# Designing a minibinder against an HNH domain-containing protein

The target was an HNH domain-containing protein from Bacillota, or possibly one domain of it.

Target sequence: MPIKKYCSYTGCRVLLDEDVKYCDKHQKQTRDHKASRDREYKRNRNDHKEQDFYRGQAWVNTRDGSMSYYFGIDIFEYYTTGMIVEAATVHHIVPIKEDWSKRYDSNNLIPLTEKSHQYIHNEYGKGNKKQMQDILFEMKIKFFMDYRVGVQKTFETL

Starting minibinder: MEEKKDASIDEQIEQIERYIEKQIRKFRKRSKKKGKKGNFKADEIVLAALYQMLNFLKEKREQ

A model of the two together, with the target as the first chain:
């Protein structure tokens, strides 16, 4: 006679064959809980990856290069108000969570004050992300035309 | 109206002059500390570009 046992889930009274651990209901529930835990684990590992990136020397060098290229000033403030203020951070125009391959791309980087960074971040959250990104890319092109082409010619045409 | 945040050319000139002074102080500290001297061509290029930006603003004011 085949030996029967209860489903191993606490309080379940469904009788099963000896070599079956969970009834169909609790087998599905156990799989669903594992999938949820796996998604949480993956999300936490991505946060550590991002933290390691920002601490890395490659990022420090890339950030410092962007800062130097733009004279260390907040580019958004300069083209919106004309004010010359020292930048505090370097912003990824396309967030690295959206495109990891652009994390070192100098074309994706712009120096900002914390104030401008918070403003731009808020505009991204309001559904104005594409419009704000277009504005930031246009400012980078304008800065290049205004100050890097002319400055480069001055220093290189000896 | 004084309540606008747009900087005048005079304000921009004053701001860039203060920023240049701040950058010179930073570069002098770096040069003075432990023989970190003469290796900072990027610093010289940044300063020259800031002076050209200053001169551009001063010329614009005169027009």
């Amino acid at each position: 006679m085949p030996i029967k046992k209860y489903c191993s889930y606490t309080g379940c009274r469904v009788l099963l064959d000896e070599d079956v651990k969970y009834c169909d209901k609790h087998q599905k529930q156990t799989r669903d809980h594992k999938a949820s835990r796996d998604r949480e684990y993956k999300r936490n590992r991505n946060d550590h990856k991002e933290q390691d990136f920002y601490r890395g020397q490659a990022w420090v060098n890339t950030r410092d290069g962007s800062m130097s290229y733009y004279f260390g000033i907040d580019i958004f403030e300069y083209y919106t108000t004309g004010m010359i203020v020292e930048a505090a951070t370097v912003h990824h125009i396309v967030p690295i969570k959206e495109d990891w391959s652009k994390r070192y791309d100098s074309n994706n980087l712009i120096p900002l004050t914390e104030k401008s960074h918070q403003y731009i971040h808020n505009e991204y959250g309001k559904g104005n992300k594409k419009q704000m990104q277009d504005i930031l890319f246009e400012m980078k092109i304008k800065f290049f035309m205004d100050y890097r082409v002319g400055v480069q010619k001055t220093f290189e045409t000896l | 109206m004084e309540e606008k945040k747009d900087a005048s050319i005079d304000e921009q000139i004053e701001q860039i002059e203060r920023y240049i002074e701040k950058q010179i102080r930073k570069f002098r500290k770096r040069s003075k500390k432990k023989g970190k001297k003469g290796n900072f061509k990027a610093d010289e290029i940044v300063l020259a570009a800031l002076y050209q930006m200053l001169n551009f603003l001063k010329e614009k004011r005169e027009q």

Every structure here was computed rather than measured, as was every verdict on whether a substitution strengthened binding, weakened it or left it alone.

## The binder's helices

Round 1 made L50V in helix 2 of the starting design, which had no reliably predicted position on the target and so no assignable contacts. The variant ranked lower, and the start remained the running best. The valine version could not be placed either, leaving no contacts to explain the drop.

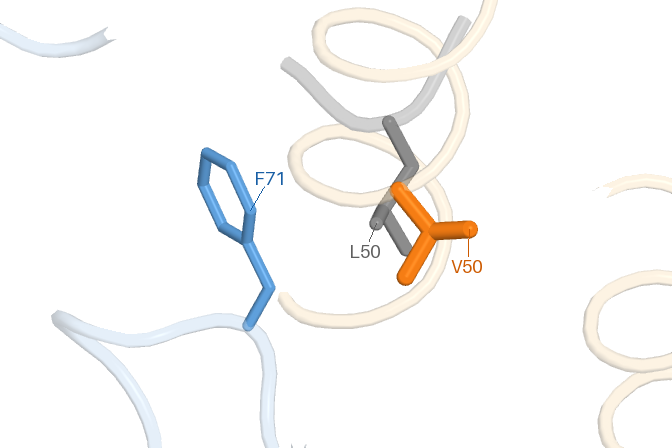
L50V near target F71, with the old side chain in gray, the new one in orange and the target's residues in blue. Each close-up shows one of several predicted models, with close polar atoms joined by dashes; the discussion ignores those that don't recur across predictions.

Round 2 tried Q15K in helix 1, where the glutamine likewise had no known partners. The calculation disfavored it. With the added positive charge the binder still lacked a dependable pose, and the cause of the loss was unclear.

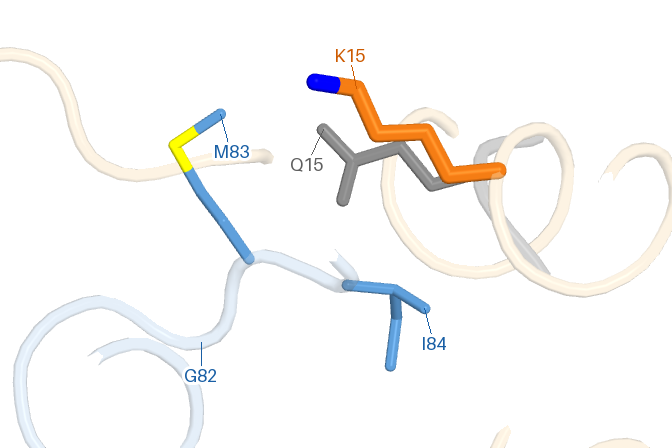
Q15K, shown with target G82, M83 and I84.

In round 3, M53V replaced a helix 2 methionine whose contacts were also undefined. This ranked lower too, and the placement stayed uncertain. A short, beta-branched valine generally suits a helix less well than methionine or leucine, which may have mattered both here and at position 50.

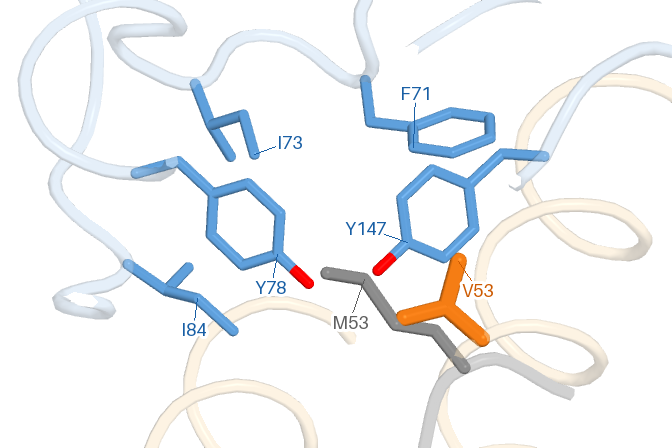
M53V, shown with target F71, I73, Y78, I84 and Y147.

## The N-terminal loop and helix 1

Round 4 combined E3F, in the binder's N-terminal loop, with Q15G in helix 1. Neither old residue had assignable contacts. The pair ranked far higher than the start and became the running best.

The binder now had a defined pose. Its F3 lay against target Y79, E138, M139 and K142, while its G15 just grazed target I84. A phenyl ring could plausibly bury itself among a tyrosine, a methionine and the aliphatic stems of charged residues, whereas a glutamate would be costly to bury and would face the like charge of target E138. Glycine may also have let helix 1 approach more closely. Because the substitutions came together, this round could not divide the credit.

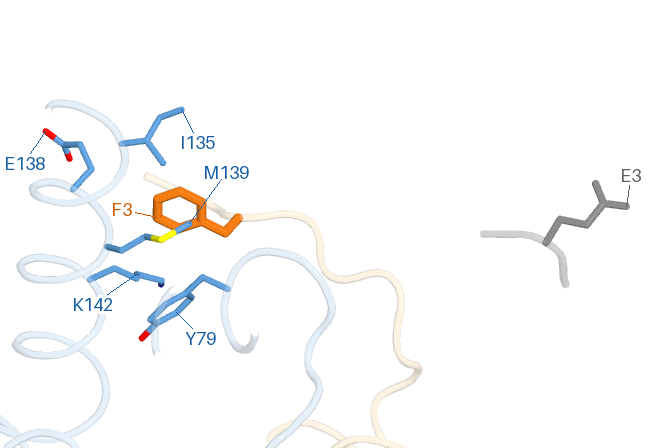
E3F among target Y79, I135, E138, M139 and K142, with the old binder laid onto the new pose.

Round 5 made Y19G in helix 1. The tyrosine had hydrogen-bonded to the backbone of target F71 and G72 and rested against target I73, I84 and E86. The substitution was disfavored and was dropped. Glycine kept no lasting contact, and the binder adopted a different pose. The tyrosine probably helped fix the orientation, since its ring could cover nonpolar surface while its hydroxyl met exposed backbone.

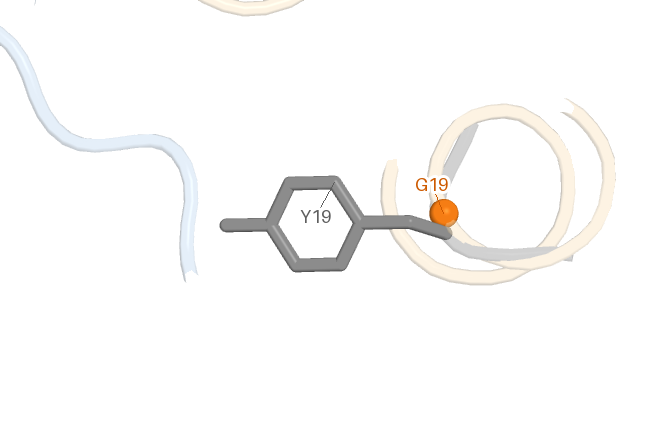
Y19G, with the old binder superimposed on the new pose and no target residue near enough to draw.

Round 6 returned to the loop with K4W, at a lysine that only brushed target Y79 and T80. The variant ranked far below the running best. It could no longer be placed with confidence, a larger effect than such light contacts would explain. Perhaps the positive charge mattered, or the bulky indole disturbed the loop next to binder F3.

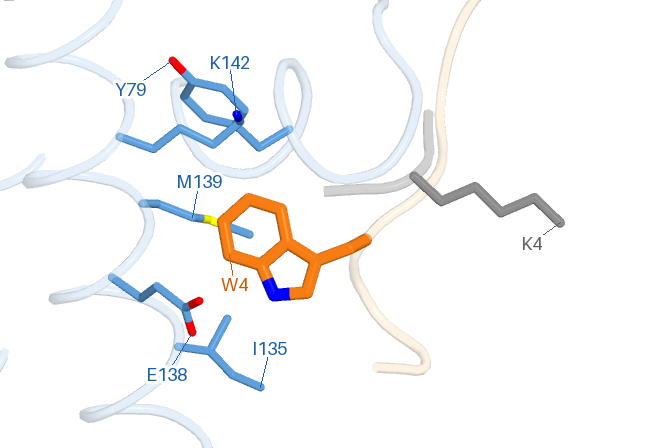
K4W, shown with target Y79, I135, E138, M139 and K142.

In round 7, K22I replaced a helix 1 lysine that formed a salt bridge with target E86. The ranking was essentially unchanged, and the lysine was retained. Isoleucine made no persistent contact, so the bridge appeared dispensable. Exposed ion pairs often contribute little, because water solvates the separated charges well.

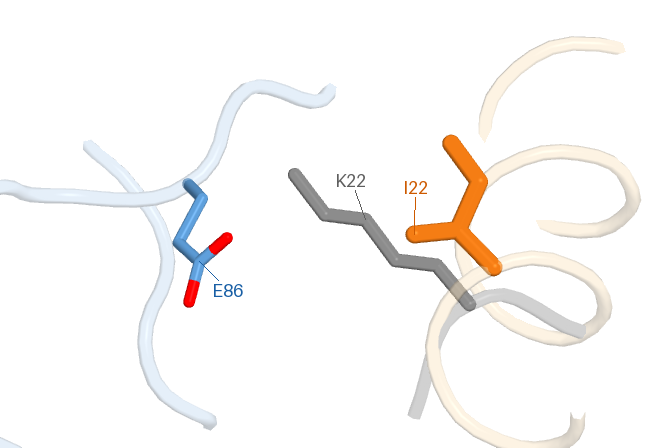
K22I beside target E86.

Round 8 paired F3V with I16Y. Binder F3 had occupied the patch formed by target Y79, E138, M139 and K142, and I16 in helix 1 had leaned on target I84. The calculation strongly disfavored the pair. No trustworthy pose remained. Valine may have been too small for the patch, or tyrosine too large for the isoleucine's place, but the effects could not be separated.

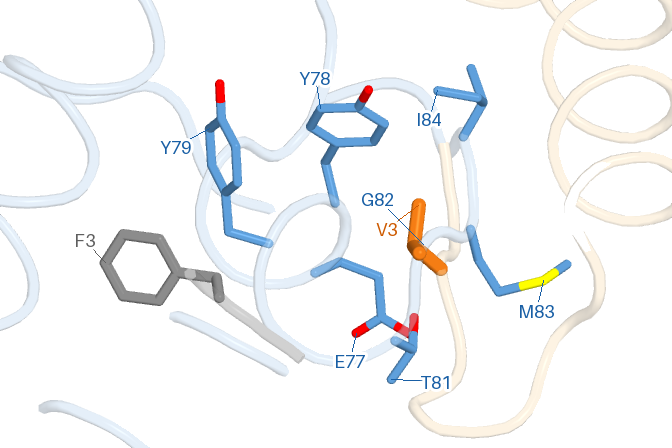
F3V, with the variant laid onto the earlier pose and target residues including Y78, Y79, G82 and I84.

## Helix 2 near target Y147

Round 9 introduced F56K in helix 2, where the phenylalanine had sat against target Y147. This design ranked far higher and became the running best, carrying E3F and Q15G with it.

The lysine kept the contact with target Y147 and added a hydrogen bond to the backbone of target D146. Elsewhere on the helix, binder V46 gained contacts with target S68 and F71. Lysine can lay its methylene groups along a ring while offering its amino group to a carbonyl, and that combination may have seated the whole helix better.

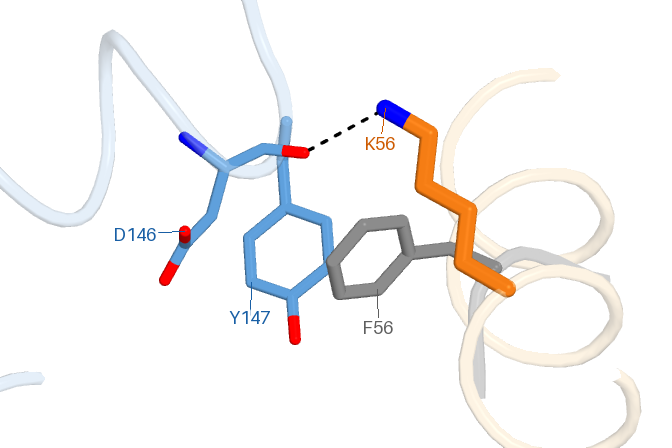
F56K beside target D146 and Y147.

## Along the loop and into helix 1

In round 10, F3N put a small amide in place of the ring that lay against target Y79, E138, M139 and K142. It ranked far lower. Asparagine found no stable partner, and binder K5 also lost its contacts with target Y78 and G82. With position 3 changed alone, the result suggested that the phenylalanine both filled its own site and held the neighboring loop against the target.

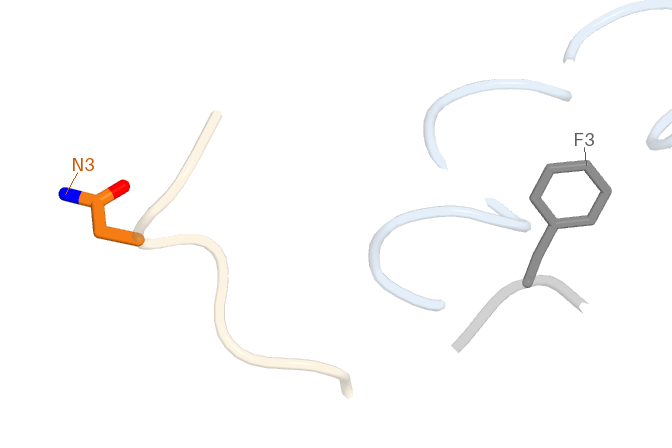
F3N, with the old binder laid onto the new pose and no target residue within drawing range.

Round 11 tested Q23F, at a helix 1 glutamine in glancing contact with target E86. The substitution was heavily disfavored. The phenylalanine did not engage the target in any sustained way. An exposed ring near an acidic residue would be a poor match, although the contacts did not account for so large a drop.

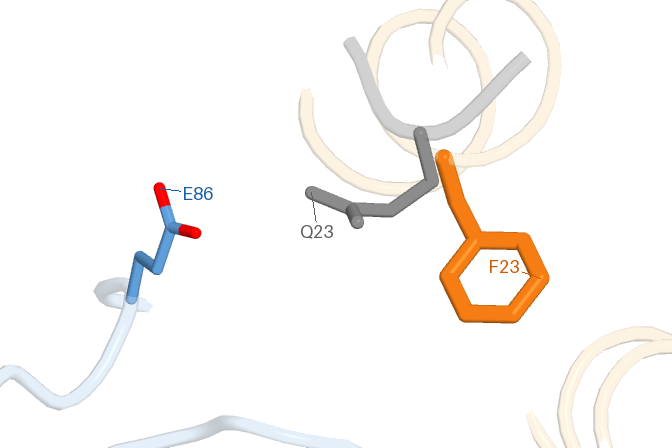
Q23F near target E86.

Round 12 reversed a charge with K4D, at the loop lysine that skimmed target Y79 and T80. The variant ranked lower. Aspartate made the same marginal contacts, so these offered no explanation. Both tryptophan and aspartate had removed a positive charge, which hinted that lysine helped through longer-range electrostatics or through the shape of the loop.

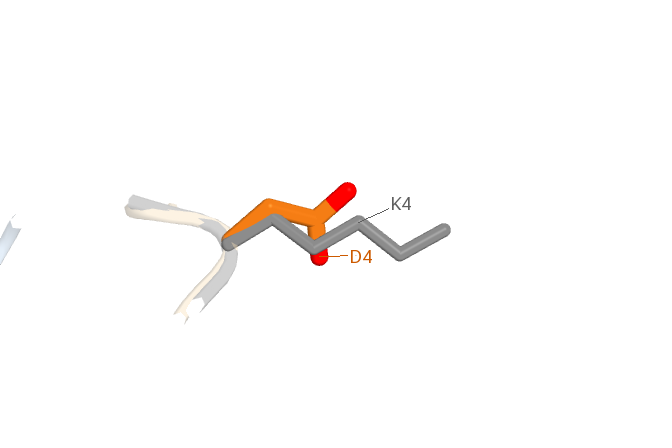
K4D, with no target residue close enough to be shown.

Round 13 made D10E at a helix 1 position with no regular contact with the target. The calculation had no clear preference, and D10 stayed. Glutamate made no lasting contact either, so extending the same charge by a methylene presumably changed little.

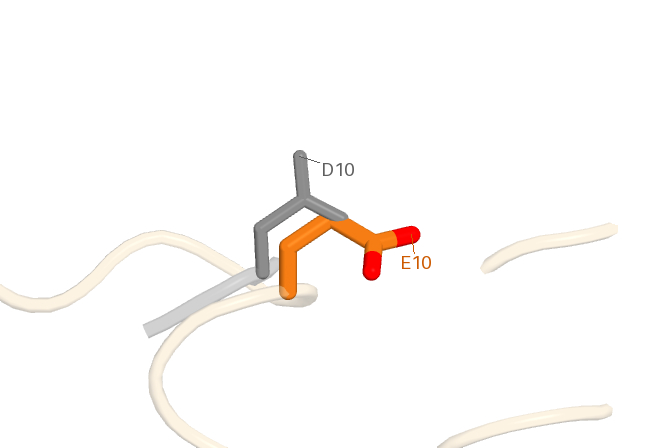
D10E, with no target residue near enough to appear.

In round 14, Q12I replaced a helix 1 glutamine that rested on target G82. It ranked far lower than the running best, and the binder lost its well-defined placement. Contact with glycine means a close approach to the target's backbone, which a flexible, polar glutamine could probably manage better than a beta-branched isoleucine.

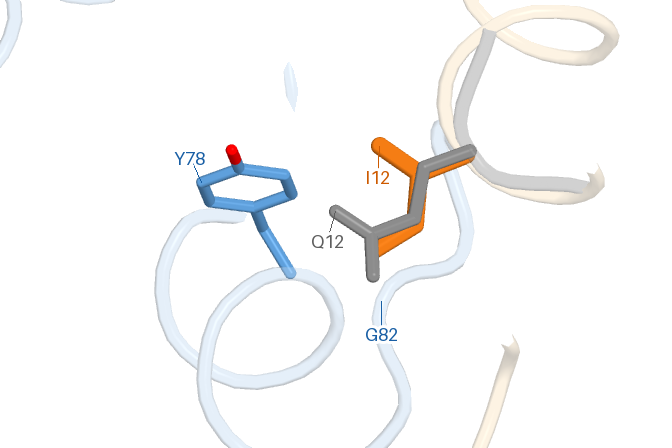
Q12I near target Y78 and G82, with the variant laid onto the earlier design's pose.

## Around target F71 and across the binding face

Round 15 made A49D in helix 2, where the alanine touched target F71. The calculation favored it, and it joined E3F, Q15G and F56K in the running best.

Aspartate preserved the contact with target F71 and formed a salt bridge with target R148. The likely benefit was that a short acidic side chain reached a complementary charge without giving up the existing packing. Arginine is a good partner for this, since its flat guanidinium group matches the geometry of a carboxylate.

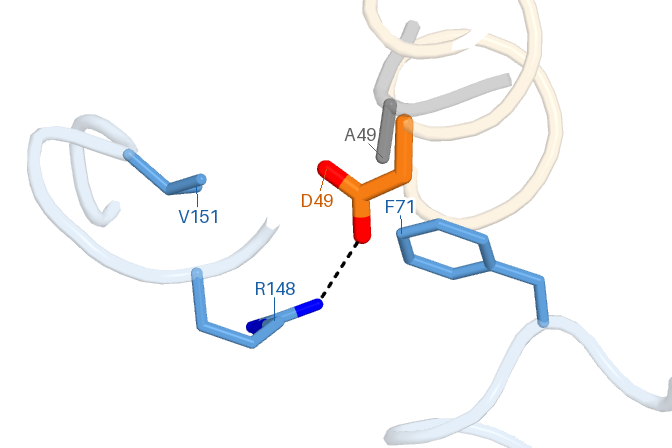
A49D with target F71, R148 and V151.

Round 16 tried A7L in the loop. The alanine had formed a backbone-to-backbone hydrogen bond with target T81 and lain against target G82. The variant ranked about level with the running best and was not kept. Leucine retained the hydrogen bond and touched target T81, G82 and M83, while binder D6 gained a contact with target T81. The extra contacts brought no evident benefit, suggesting that this position worked mainly through its backbone.

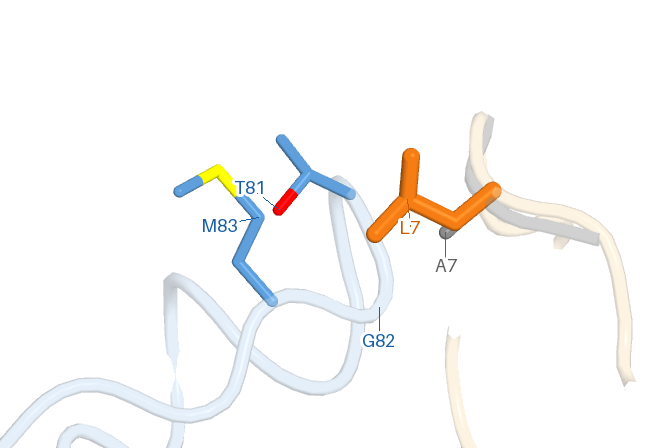
A7L alongside target T81, G82 and M83.

In round 17, K26R exchanged another helix 1 lysine that was salt-bridged to target E86. It was neither favored nor disfavored, so the running best stood. Arginine formed the same bridge, and either positive side chain seemed adequate.

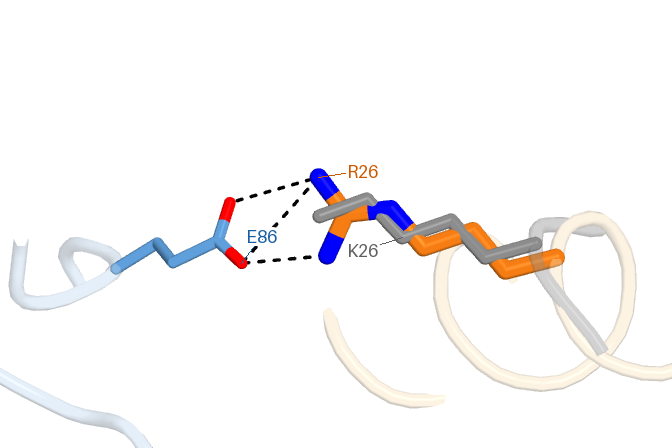
K26R beside target E86.

Round 18 made Q52M in helix 2, at a glutamine that only just reached target V151. The ranking held roughly steady, and the substitution was not adopted. Methionine settled against target F71 and Y147. Although a thioether generally suits aromatic neighbors, these rings were already contacted by other binder residues, so there may have been little left to gain.

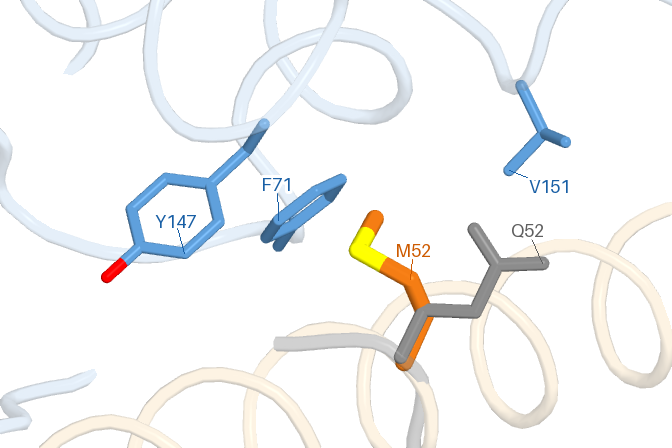
Q52M with target F71, Y147 and V151.

Round 19 made F3S, replacing the ring nestled against target Y79, E138, M139 and K142. The variant ranked lower and was set aside. Serine had no enduring contact, and binder K5 came away from target Y78, Y79 and T81. As with asparagine, a small polar side chain apparently could neither fill the site nor keep the adjoining loop in place.

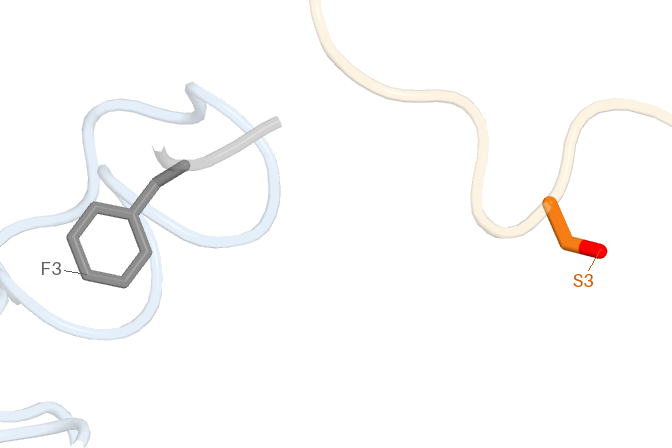
F3S, with the old binder superimposed on the new pose and no target residue close enough to draw.

## The whole interface

The best design overall carried E3F, Q15G, A49D and F56K. It ranked far higher than the start, and its interface was predicted with confidence.

Final minibinder: MEFKKDASIDEQIEGIERYIEKQIRKFRKRSKKKGKKGNFKADEIVLADLYQMLNKLKEKREQ

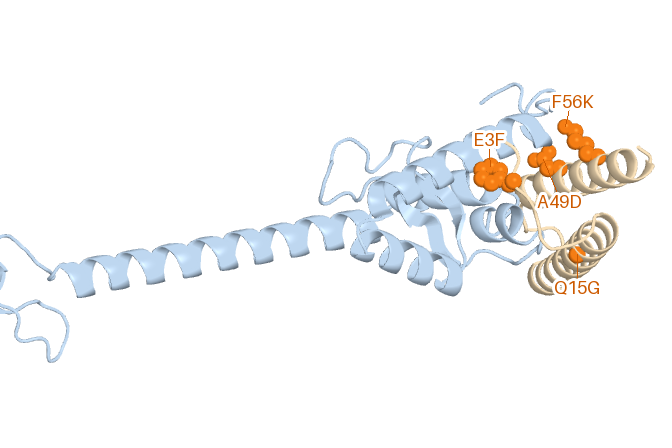
The final complex, with the target in pale blue, the binder in pale orange and the side chains that differ from the start as orange spheres.

In the binder's loop, the predictions favored a large hydrophobic ring at position 3, set against target Y79, E138, M139 and K142. They preferred lysine at position 4 to either alternative tried. Binder K5 lay along target Y78, Y79, T81 and G82, and the backbones of binder D6 and A7 hydrogen-bonded to target T81, with alanine sufficient at position 7.

In helix 1, they favored glutamine at position 12 against target G82, and tyrosine at position 19 to reach the backbone of target F71 and G72. Binder G15 and I16 lay near target I84, though their individual contributions were never isolated. The salt bridges to target E86 were more forgiving, as position 22 could lose its charge and position 26 accepted either lysine or arginine.

In helix 2, binder V46, L50 and M53 covered target F71, with M53 also reaching target Y78 and Y147. Around this nonpolar center, the predictions favored charged residues that kept their packing and added a polar bond: aspartate at position 49 for target R148, and lysine at position 56 for the backbone of target D146.

The calculation disfavored small polar residues at position 3, tryptophan or aspartate at 4, isoleucine at 12, glycine at 19 and phenylalanine at 23. In the starting design it also disfavored lysine at 15 and valine at 50 or 53. Simply adding nonpolar contact, as at positions 7 and 52, gave no predicted gain in binding.